# Designing a minibinder for a PepSY domain-containing protein

The target is a PepSY domain-containing protein from Xanthomonadales.

Target sequence: MFKAMTLAALLSAVGPVLATEPQRVAFTSIGKARIGMSERTLVRALGAPLTHVAAEVEEEGCFYASGRDLPQGVGLMMIDGRLARIDVSEGGVPTMSGAEVGTSEAKLKQLYGTRLIQQPHAYTGQEGHYLTVQSDDGRYGIRFETDGAWVTSFYAGTAKSIQYIEGCQ

Starting binder sequence: MTPAERRRYDILLGILETLYKRLKALLAGQFRSGDRGEIAELQRQMRETYALFKAAKAERAALQ

The predicted pose of the binder on its target:
């Protein structure tokens, strides 16, 4: 009587999301998505269409896109038709060094050391900070935003694009 | 900074913080659902308020 446990357990385990391991954010990528890819190339690499967000601010050629095969809380900032920045607003999406939403400022300093440049946050008074690490060639960076204690969001991308604290302008 | 300038600075910063938190919440929701929201109006309000905030900061820096 070995068949009784077969497909019923598998059906209960099937979810709408394919994520089994966390996709990690590098200076230039998340999973198969890479900085510089066109939307067509992203769709091909991810295997699904992208959904555009806030397209009304397109005058400078900037919008966000999301996709079902990206982790929750991940937005792709598209500038002039190419991926410029990866925004993360939820936990469970670590950087290659292991930082994520919910990481403390003290832990960020342990992970990145003296490469981490701290600045006051423009909008959260003196409590919030920007904490930025650059790639060795200075072309890319990761900026973490904090409430003074914990990372609340971060974004990785071109050195210019990570300066856009309001998202697409 | 005078007490009046500090009060104005604090008011503007409080408005920006409120608008920014709401923008971040809307963006986070839209990354998941794809729904379009009132992001453009919030961004417009933030740009206007931030311009006033930057002017106040520039006045403060000029007094050093």
């Amino acid at each position: 009587m070995f068949k009784a446990m077969t497909l019923a357990a598998l059906l209960s385990a099937v979810g709408p999301v394919l994520a089994t391991e966390p996709q990690r954010v590098a200076f230039t990528s998340i999973g198969k998505a890479r900085i510089g890819m066109s939307e067509r190339t992203l769709v091909r690499a991810l295997g699904a269409p992208l959904t555009h967000v806030a397209a009304e601010v397109e005058e400078e050629g900037c919008f966000y896109a999301s996709g079902r095969d990206l982790p929750q809380g991940v937005g792709l900032m598209m500038i002039d038709g190419r991926l410029a920045r990866i925004d993360v607003s939820e936990g469970g999406v670590p950087t290659m060094s292991g930082a994520e939403v919910g990481t403390s400022e003290a832990k960020l300093k342990q992970l990145y050391g003296t490469r981490l440049i701290q600045q006051p946050h423009a909008y959260t008074g003196q409590e919030g900070h920007y904490l930025t690490v650059q790639s060795d060639d200075g072309r890319y960076g990761i900026r973490f935003e904090t409430d003074g204690a914990w990372v609340t969001s971060f974004y990785a991308g071109t050195a210019k694009s990570i300066q856009y604290i309001e998202g697409c302008q | 900074m005078t007490p009046a300038e500090r009060r104005r600075y604090d008011i503007l910063l409080g408005i920006l913080e409120t608008l920014y938190k709401r923008l971040k919440a809307l963006l986070a929701g839209q990354f998941r659902s794809g729904d379009r929201g009132e992001i453009a109006e919030l961004q417009r309000q933030m740009r206007e308020t931030y311009a006033l905030f930057k002017a106040a900061k520039a006045e403060r820096a000029a007094l050093q």

Every structure and effect described here is predicted by a structural model, plausible but never checked by experiment.

## Positions along the binder's two helices

Q: What happens when the starting design receives L16→N and K24→E together, both in helix 1?

A: The pair is computed to be unfavorable, so the starting design remains the current lead. One edit makes a hydrophobic side chain polar and the other reverses a charge. Neither design settles reliably on the target, so contacts cannot explain the result.

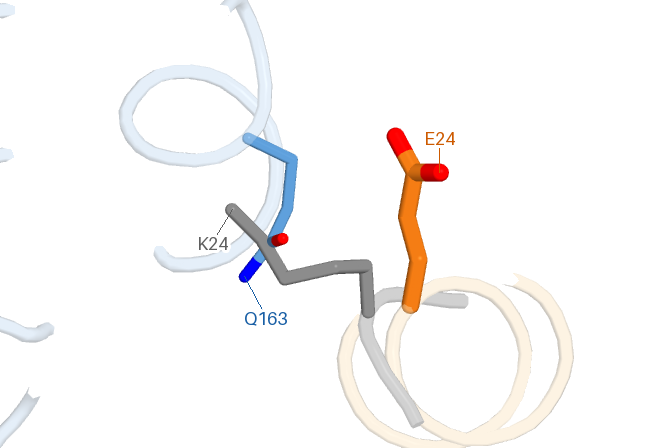
K24→E near target Q163, with the old binder overlaid on the new pose; close-ups show the old side chain in gray, the new one in orange and target residues in blue. Only one of the repeated predictions is pictured each time, with dashes for its possible hydrogen bonds; the discussion ignores those that don't recur across predictions.

Q: How does a mutant with A51→R in helix 2 fare?

A: It is computed to be unfavorable and is dropped. A small side chain becomes long and positive, but the binder's placement is uncertain before and after, leaving the cause unknown.

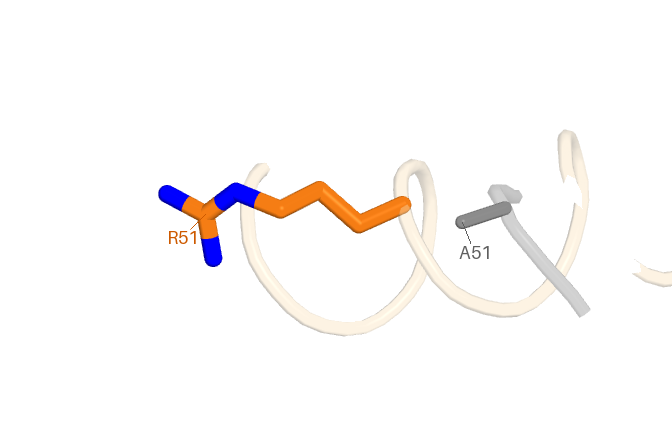
A51→R, with no target residue near enough to draw.

Q: What does L13→W do in helix 1?

A: This edit is computed to be unfavorable, and the current lead stands. Tryptophan offers more surface for burial than leucine, yet there is still no dependable binding mode to interpret.

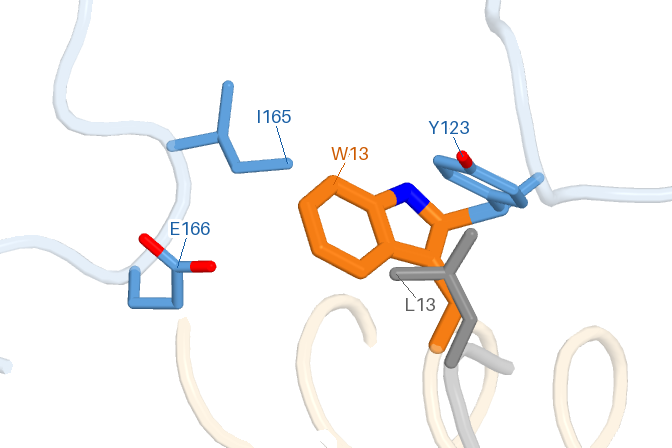
L13→W with target Y123, I165 and E166, the old binder overlaid on the new pose.

Q: What is the effect of combining E17→R and Y20→I in helix 1?

A: The mutant is computed to be unfavorable and is set aside. It reverses a charge and removes an aromatic ring. With the docking still unresolved, neither edit can be singled out.

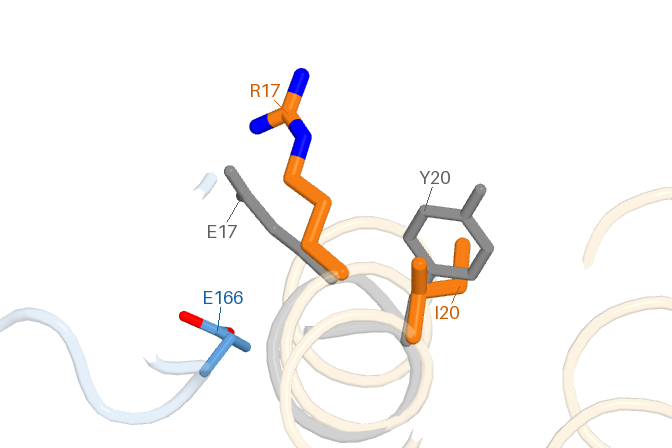
E17→R and Y20→I with target E166, the old binder overlaid on the new pose.

## Around target V53 and the neighboring strands

Q: What follows from Q30→F in helix 1?

A: The edit is computed to be strongly favorable, and this mutant becomes the current lead. The binder now takes up a well-defined position, with its F30 resting against V53 on a target strand. A nonpolar ring suits valine, and in this sequence the contact may help one docking arrangement prevail.

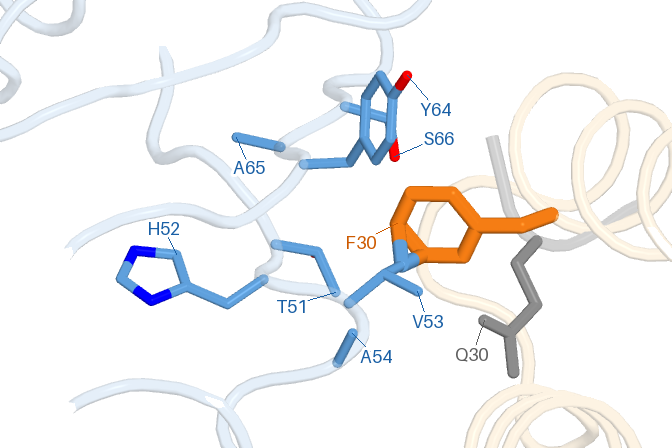
Q30→F with target T51, H52, V53, A54, Y64, A65 and S66.

Q: How does the current lead respond to M46→Q in helix 2?

A: The change is computed to be favorable and is carried forward. Binder M46 makes no lasting contact, whereas Q46 hydrogen-bonds to the backbone of A55 in a target loop, something methionine is poorly equipped to do. Binder Y50 also gains a hydrogen bond to target E166. Either bond could contribute to the gain in this setting.

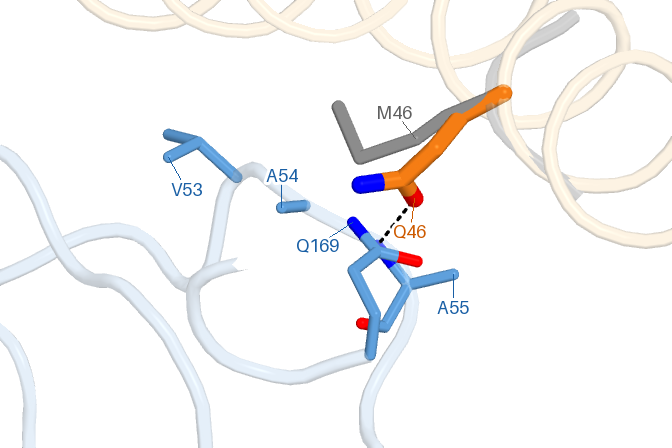
M46→Q with target V53, A54, A55 and Q169.

Q: What about R36→P in helix 2?

A: The effect is computed to be neutral, and the current lead keeps R36. Neither side chain engages the target consistently. Proline often disrupts helices, but this position lies near the beginning of one, where it is more easily accommodated.

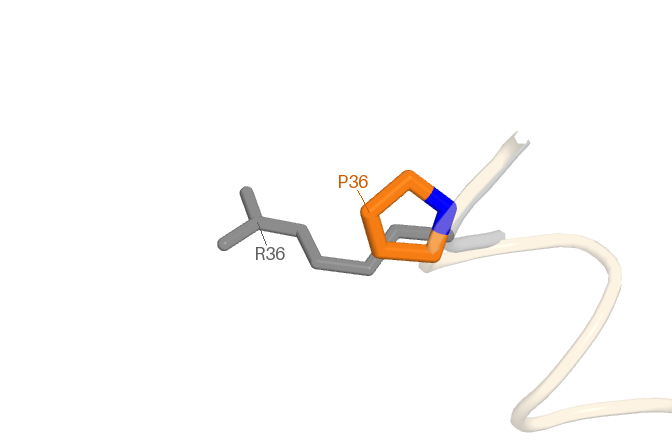
R36→P, with no target residue within drawing range.

Q: What does A51→R do when made in the current lead?

A: Here it is computed to be about neutral and is not adopted. Binder position 51 has no persistent target contact as alanine or arginine. Binder Y20 picks up a contact with target T124, without a net benefit. The same edit was unfavorable in the starting design, so its effect appears to depend on the surrounding sequence.

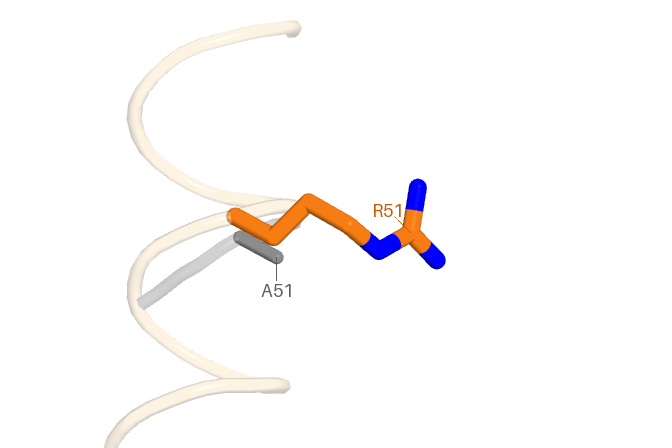
A51→R, shown without any nearby target residue.

Q: What is the outcome of F31→N in helix 1?

A: This edit is computed to be strongly unfavorable, so F31 stays. The binder's phenylalanine lies across target V53, Y64, G73, V74, G75 and D87, mostly strand residues. Asparagine reaches only G73 and V74. Glycines leave backbone exposed for a flat ring to cover, and valine and tyrosine add nonpolar surface. A short, polar amide probably leaves much of this patch unfilled.

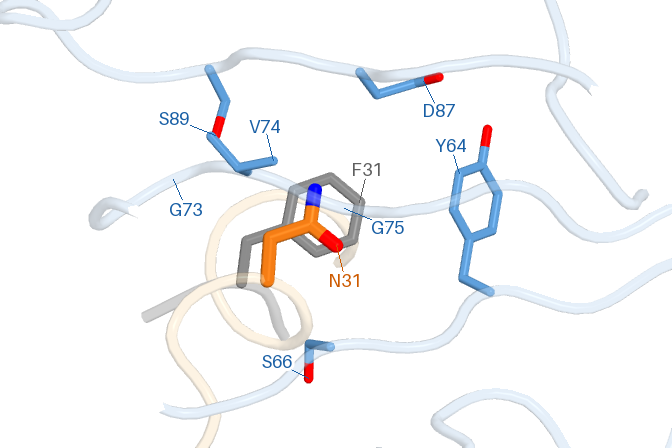
F31→N with target Y64, S66, G73, V74, G75, D87 and S89.

Q: How do L13→S and F30→Q, both in helix 1, perform together?

A: The combination is computed to be favorable and becomes the current lead. Binder L13 has no regular target contact, and S13 only grazes target Y123. Binder F30 touches target V53 and A54, while Q30 keeps the V53 contact. These small shifts do not explain the gain, and neither edit can be credited alone. They do show that, with Q46 and S13 present, the binder docks without an aromatic ring at position 30.

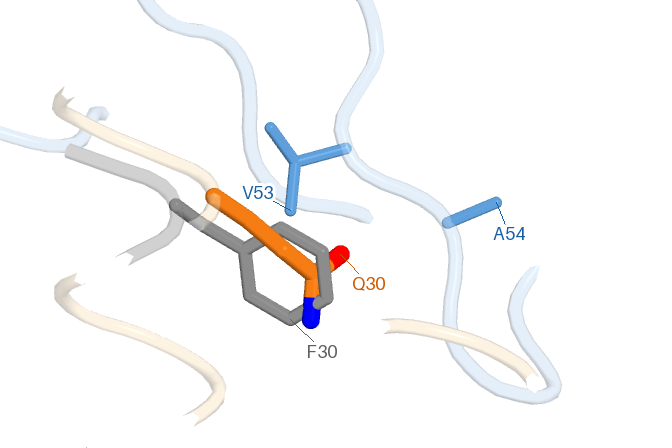
F30→Q with target V53 and A54.

## The target loops at A54, Y123 and E166

Q: What comes of F53→W in the binder's helix 2?

A: It is computed to be strongly unfavorable and is discarded. Both rings lie against target Y123 and E166, so the larger one finds no new partner. Meanwhile, binder Y50 loses its hydrogen bond to E166. A plausible reading is that the bulkier indole disturbs the fit of Y50, one helical turn away.

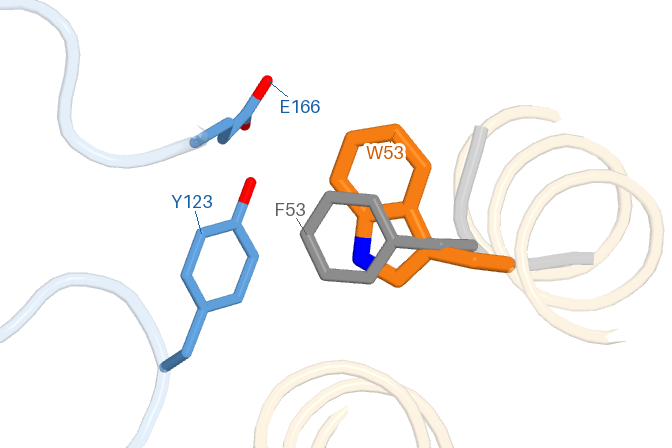
F53→W with target Y123 and E166.

Q: What happens with Q46→M, which restores the original helix 2 residue?

A: The reversal is computed to be roughly neutral, and Q46 is retained. In the current lead, Q46 only brushes target A54, A55 and Q169, and its earlier backbone hydrogen bond is not evident. Methionine settles against target A54, as does binder Q30. Glutamine's advantage thus seems to depend on context, with nonpolar contact serving about as well here.

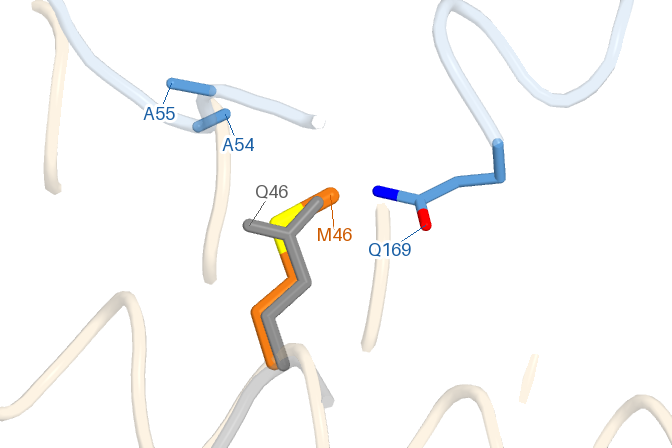
Q46→M with target A54, A55 and Q169.

Q: How does E17→R fare on its own in helix 1?

A: The charge reversal is computed to be neutral, so the current lead keeps E17. Glutamate and arginine both lean on Y123 and T124 in a target loop. That suggests the contact relies on the side chain's carbon stem more than on its charge.

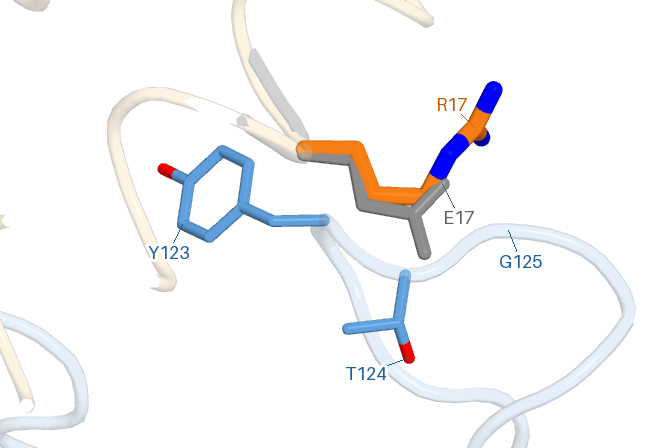
E17→R with target Y123, T124 and G125.

Q: What results from Y20→W together with K24→Q in helix 1?

A: The pair is computed to be favorable, and both edits enter the current lead. Binder Y20 sits against target H121 and Y123 and hydrogen-bonds to E145 and the backbone of I165. W20 gives up those bonds, keeps the contacts with H121 and Y123, and reaches E166. Binder K24 hydrogen-bonds to target S153, whereas Q24 has no stable partner. Binder R32 also loses its packing against target E90.

The gain therefore comes despite lost hydrogen bonds. A broader ring against the target's histidine and tyrosine may compensate, although no mutant separates the two edits.

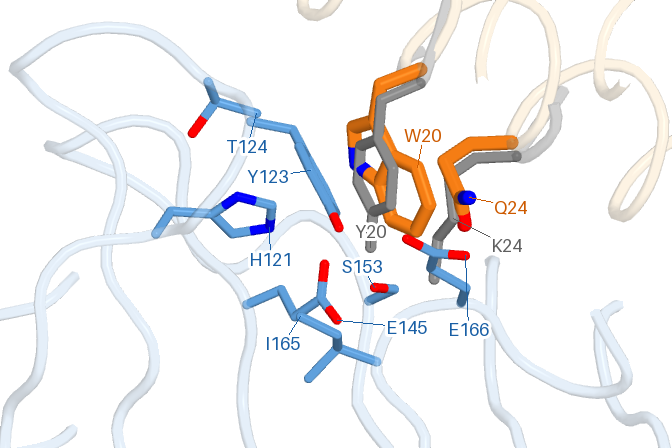
Y20→W and K24→Q with target H121, Y123, T124, E145, S153, I165 and E166.

Q: What if Y50→F accompanies F53→W in helix 2?

A: This mutant is computed to be strongly unfavorable, and neither edit is kept. Binder F50 still touches target Q169 but lacks the hydroxyl that lets Y50 bond to E166. Binder W53 contacts target Y123 and E166, where F53 now contacts only Y123. Elsewhere, binder F31 loses contact with target D87, and binder K57 with Y123.

Both mutants carrying W53 lose the hydrogen bond from position 50, which hints that it matters. However, F53→W alone was already very costly in an earlier lead, so the share due to Y50→F is unknown.

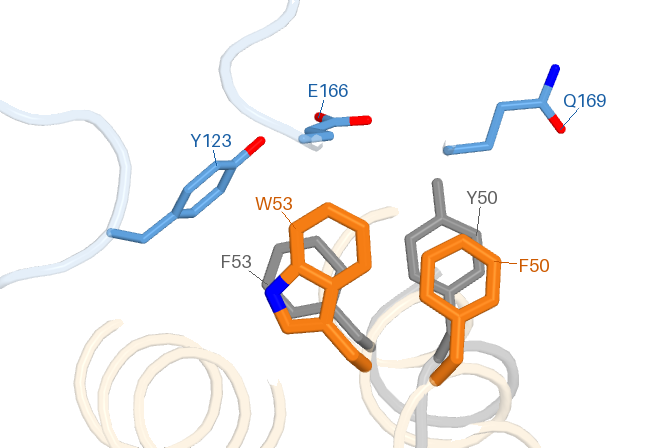
F53→W and Y50→F with target Y123, E166 and Q169.

## Helix 1, from target E90 to Y123

Q: How does the binder take L16→W combined with R32→K?

A: The two edits are computed to be strongly unfavorable together, leaving the current lead as it is. Binder L16 only skims target Y123, while W16 presses against it, and binder K57 loses its own contact there. Binder K32 preserves the salt bridge that R32 makes with target E90 and rests against that residue, but gives up the contact with Q72. Crowding at Y123 or the loss of arginine's broad, flat tip could be responsible, and this mutant cannot distinguish them.

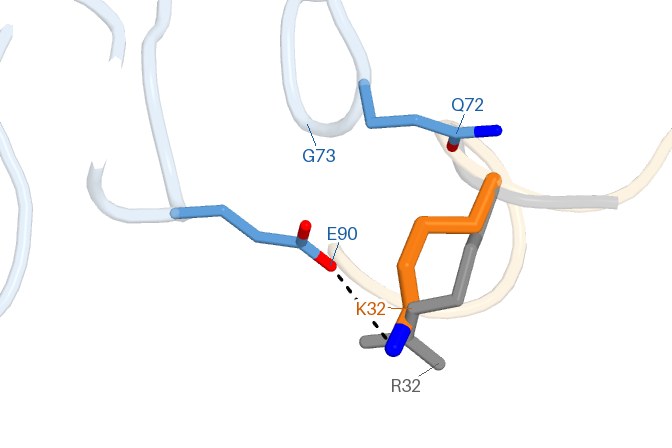
R32→K with target Q72, G73 and E90.

Q: What do W20→V and Q30→V do in combination?

A: They are computed to be strongly unfavorable and are not carried forward. In the current lead, binder W20 covers target H121, Y123 and E166. Binder Q30 lies against target V53 and A54 and hydrogen-bonds to the A54 backbone. With both valines, the binder can no longer be placed reliably. Valine is short, has no side-chain hydrogen-bonding group and suits helices poorly, so lost reach and a less stable helix are both possible causes. Neither edit is isolated.

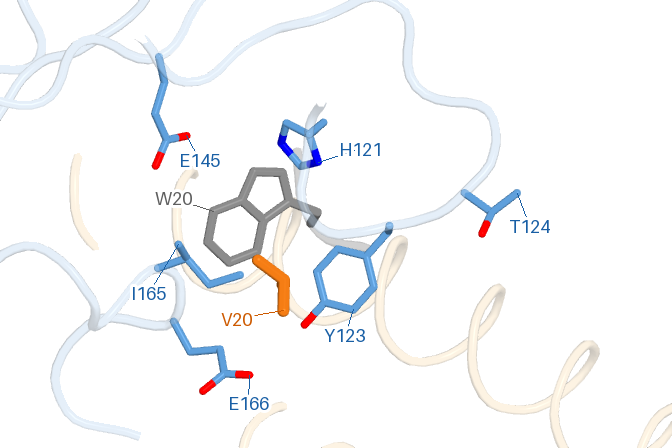
W20→V with target H121, Y123, T124, E145, I165 and E166.

Q: What is the effect of L16→P?

A: It is computed to be unfavorable, and L16 remains. Only a faint contact with target Y123 disappears, which seems too little to explain the result. More likely, proline strains the middle of helix 1, since it bends the backbone and cannot donate a helical hydrogen bond.

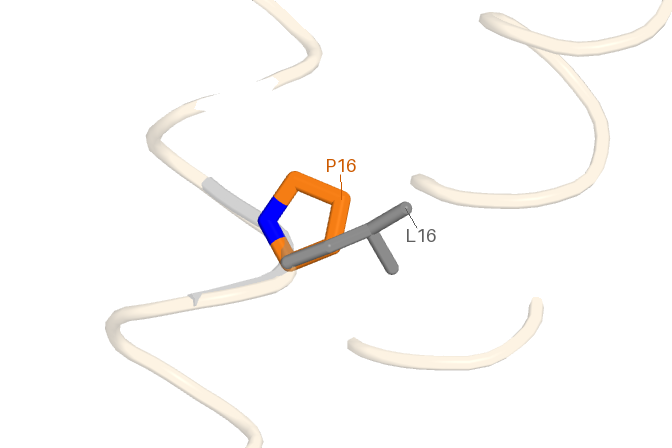
L16→P, with no target residue close enough to show.

## The flank of helix 2

Q: How does the binder's K54→R edit turn out?

A: The swap is computed to be neutral, and the current lead is unchanged. Both side chains are positive, and neither holds a contact with the target. Binder Y50 gains some packing against target E166, with no overall effect.

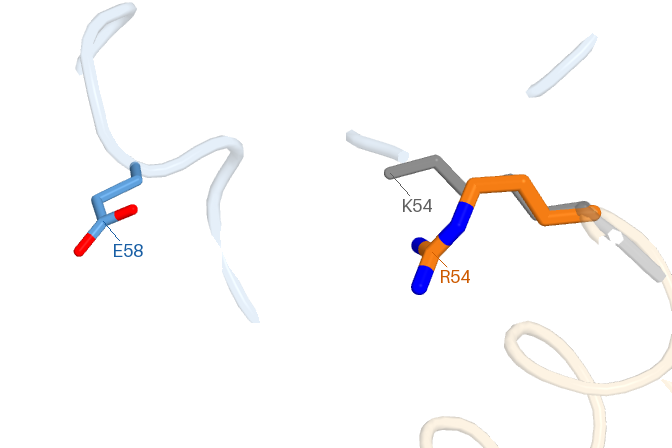
K54→R with target E58.

## What this target wants from a binder

The best design overall carries L13→S, Y20→W, K24→Q and M46→Q, with position 30 back at its original glutamine. It is computed to be far more favorable than the starting design and has a confidently predicted interface.

Final binder sequence: MTPAERRRYDILSGILETLWKRLQALLAGQFRSGDRGEIAELQRQQRETYALFKAAKAERAALQ

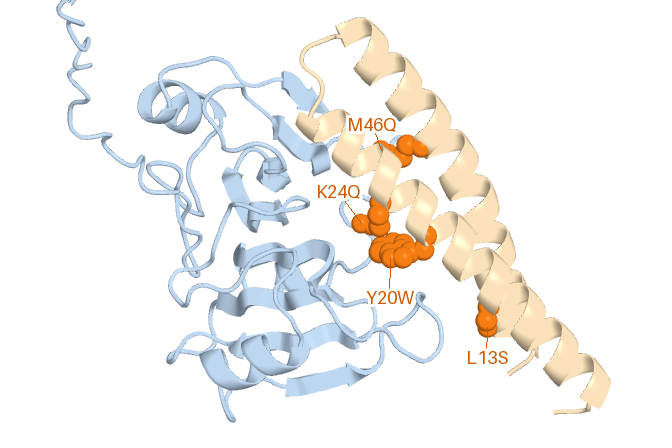
The final complex, with the target in pale blue, the binder in pale orange and side chains that differ from the start as orange spheres.

The predictions favor aromatic side chains on two target patches. On the strands around target Y64 and G75, binder F31 has the clearest support from a single edit. Binder L27 adds nonpolar contact with Y64, and I39 with V53, though neither is varied. At the target loop bearing H121 and Y123, the favored arrangement has a large ring at binder position 20, tryptophan in the best design, and phenylalanine at 53.

Around these patches, the modelled interface uses polar partners for the target's glutamates: binder Y50 hydrogen-bonds to E166, K57 forms a salt bridge with it, and R32 pairs with E90. Near target V53 and A54, binder position 30 works as glutamine or phenylalanine, depending on the rest of the sequence. In the right background, position 46 accepts glutamine or methionine and position 17 either charge. Binder positions 36, 51 and 54 make no lasting contact and tolerate the edits tried in a docked design.

The predictions argue against a small polar residue at binder position 31, tryptophan at 53 and proline at 16. They also disfavor valines at both 20 and 30, and W16 with K32, although those edits are judged only as pairs.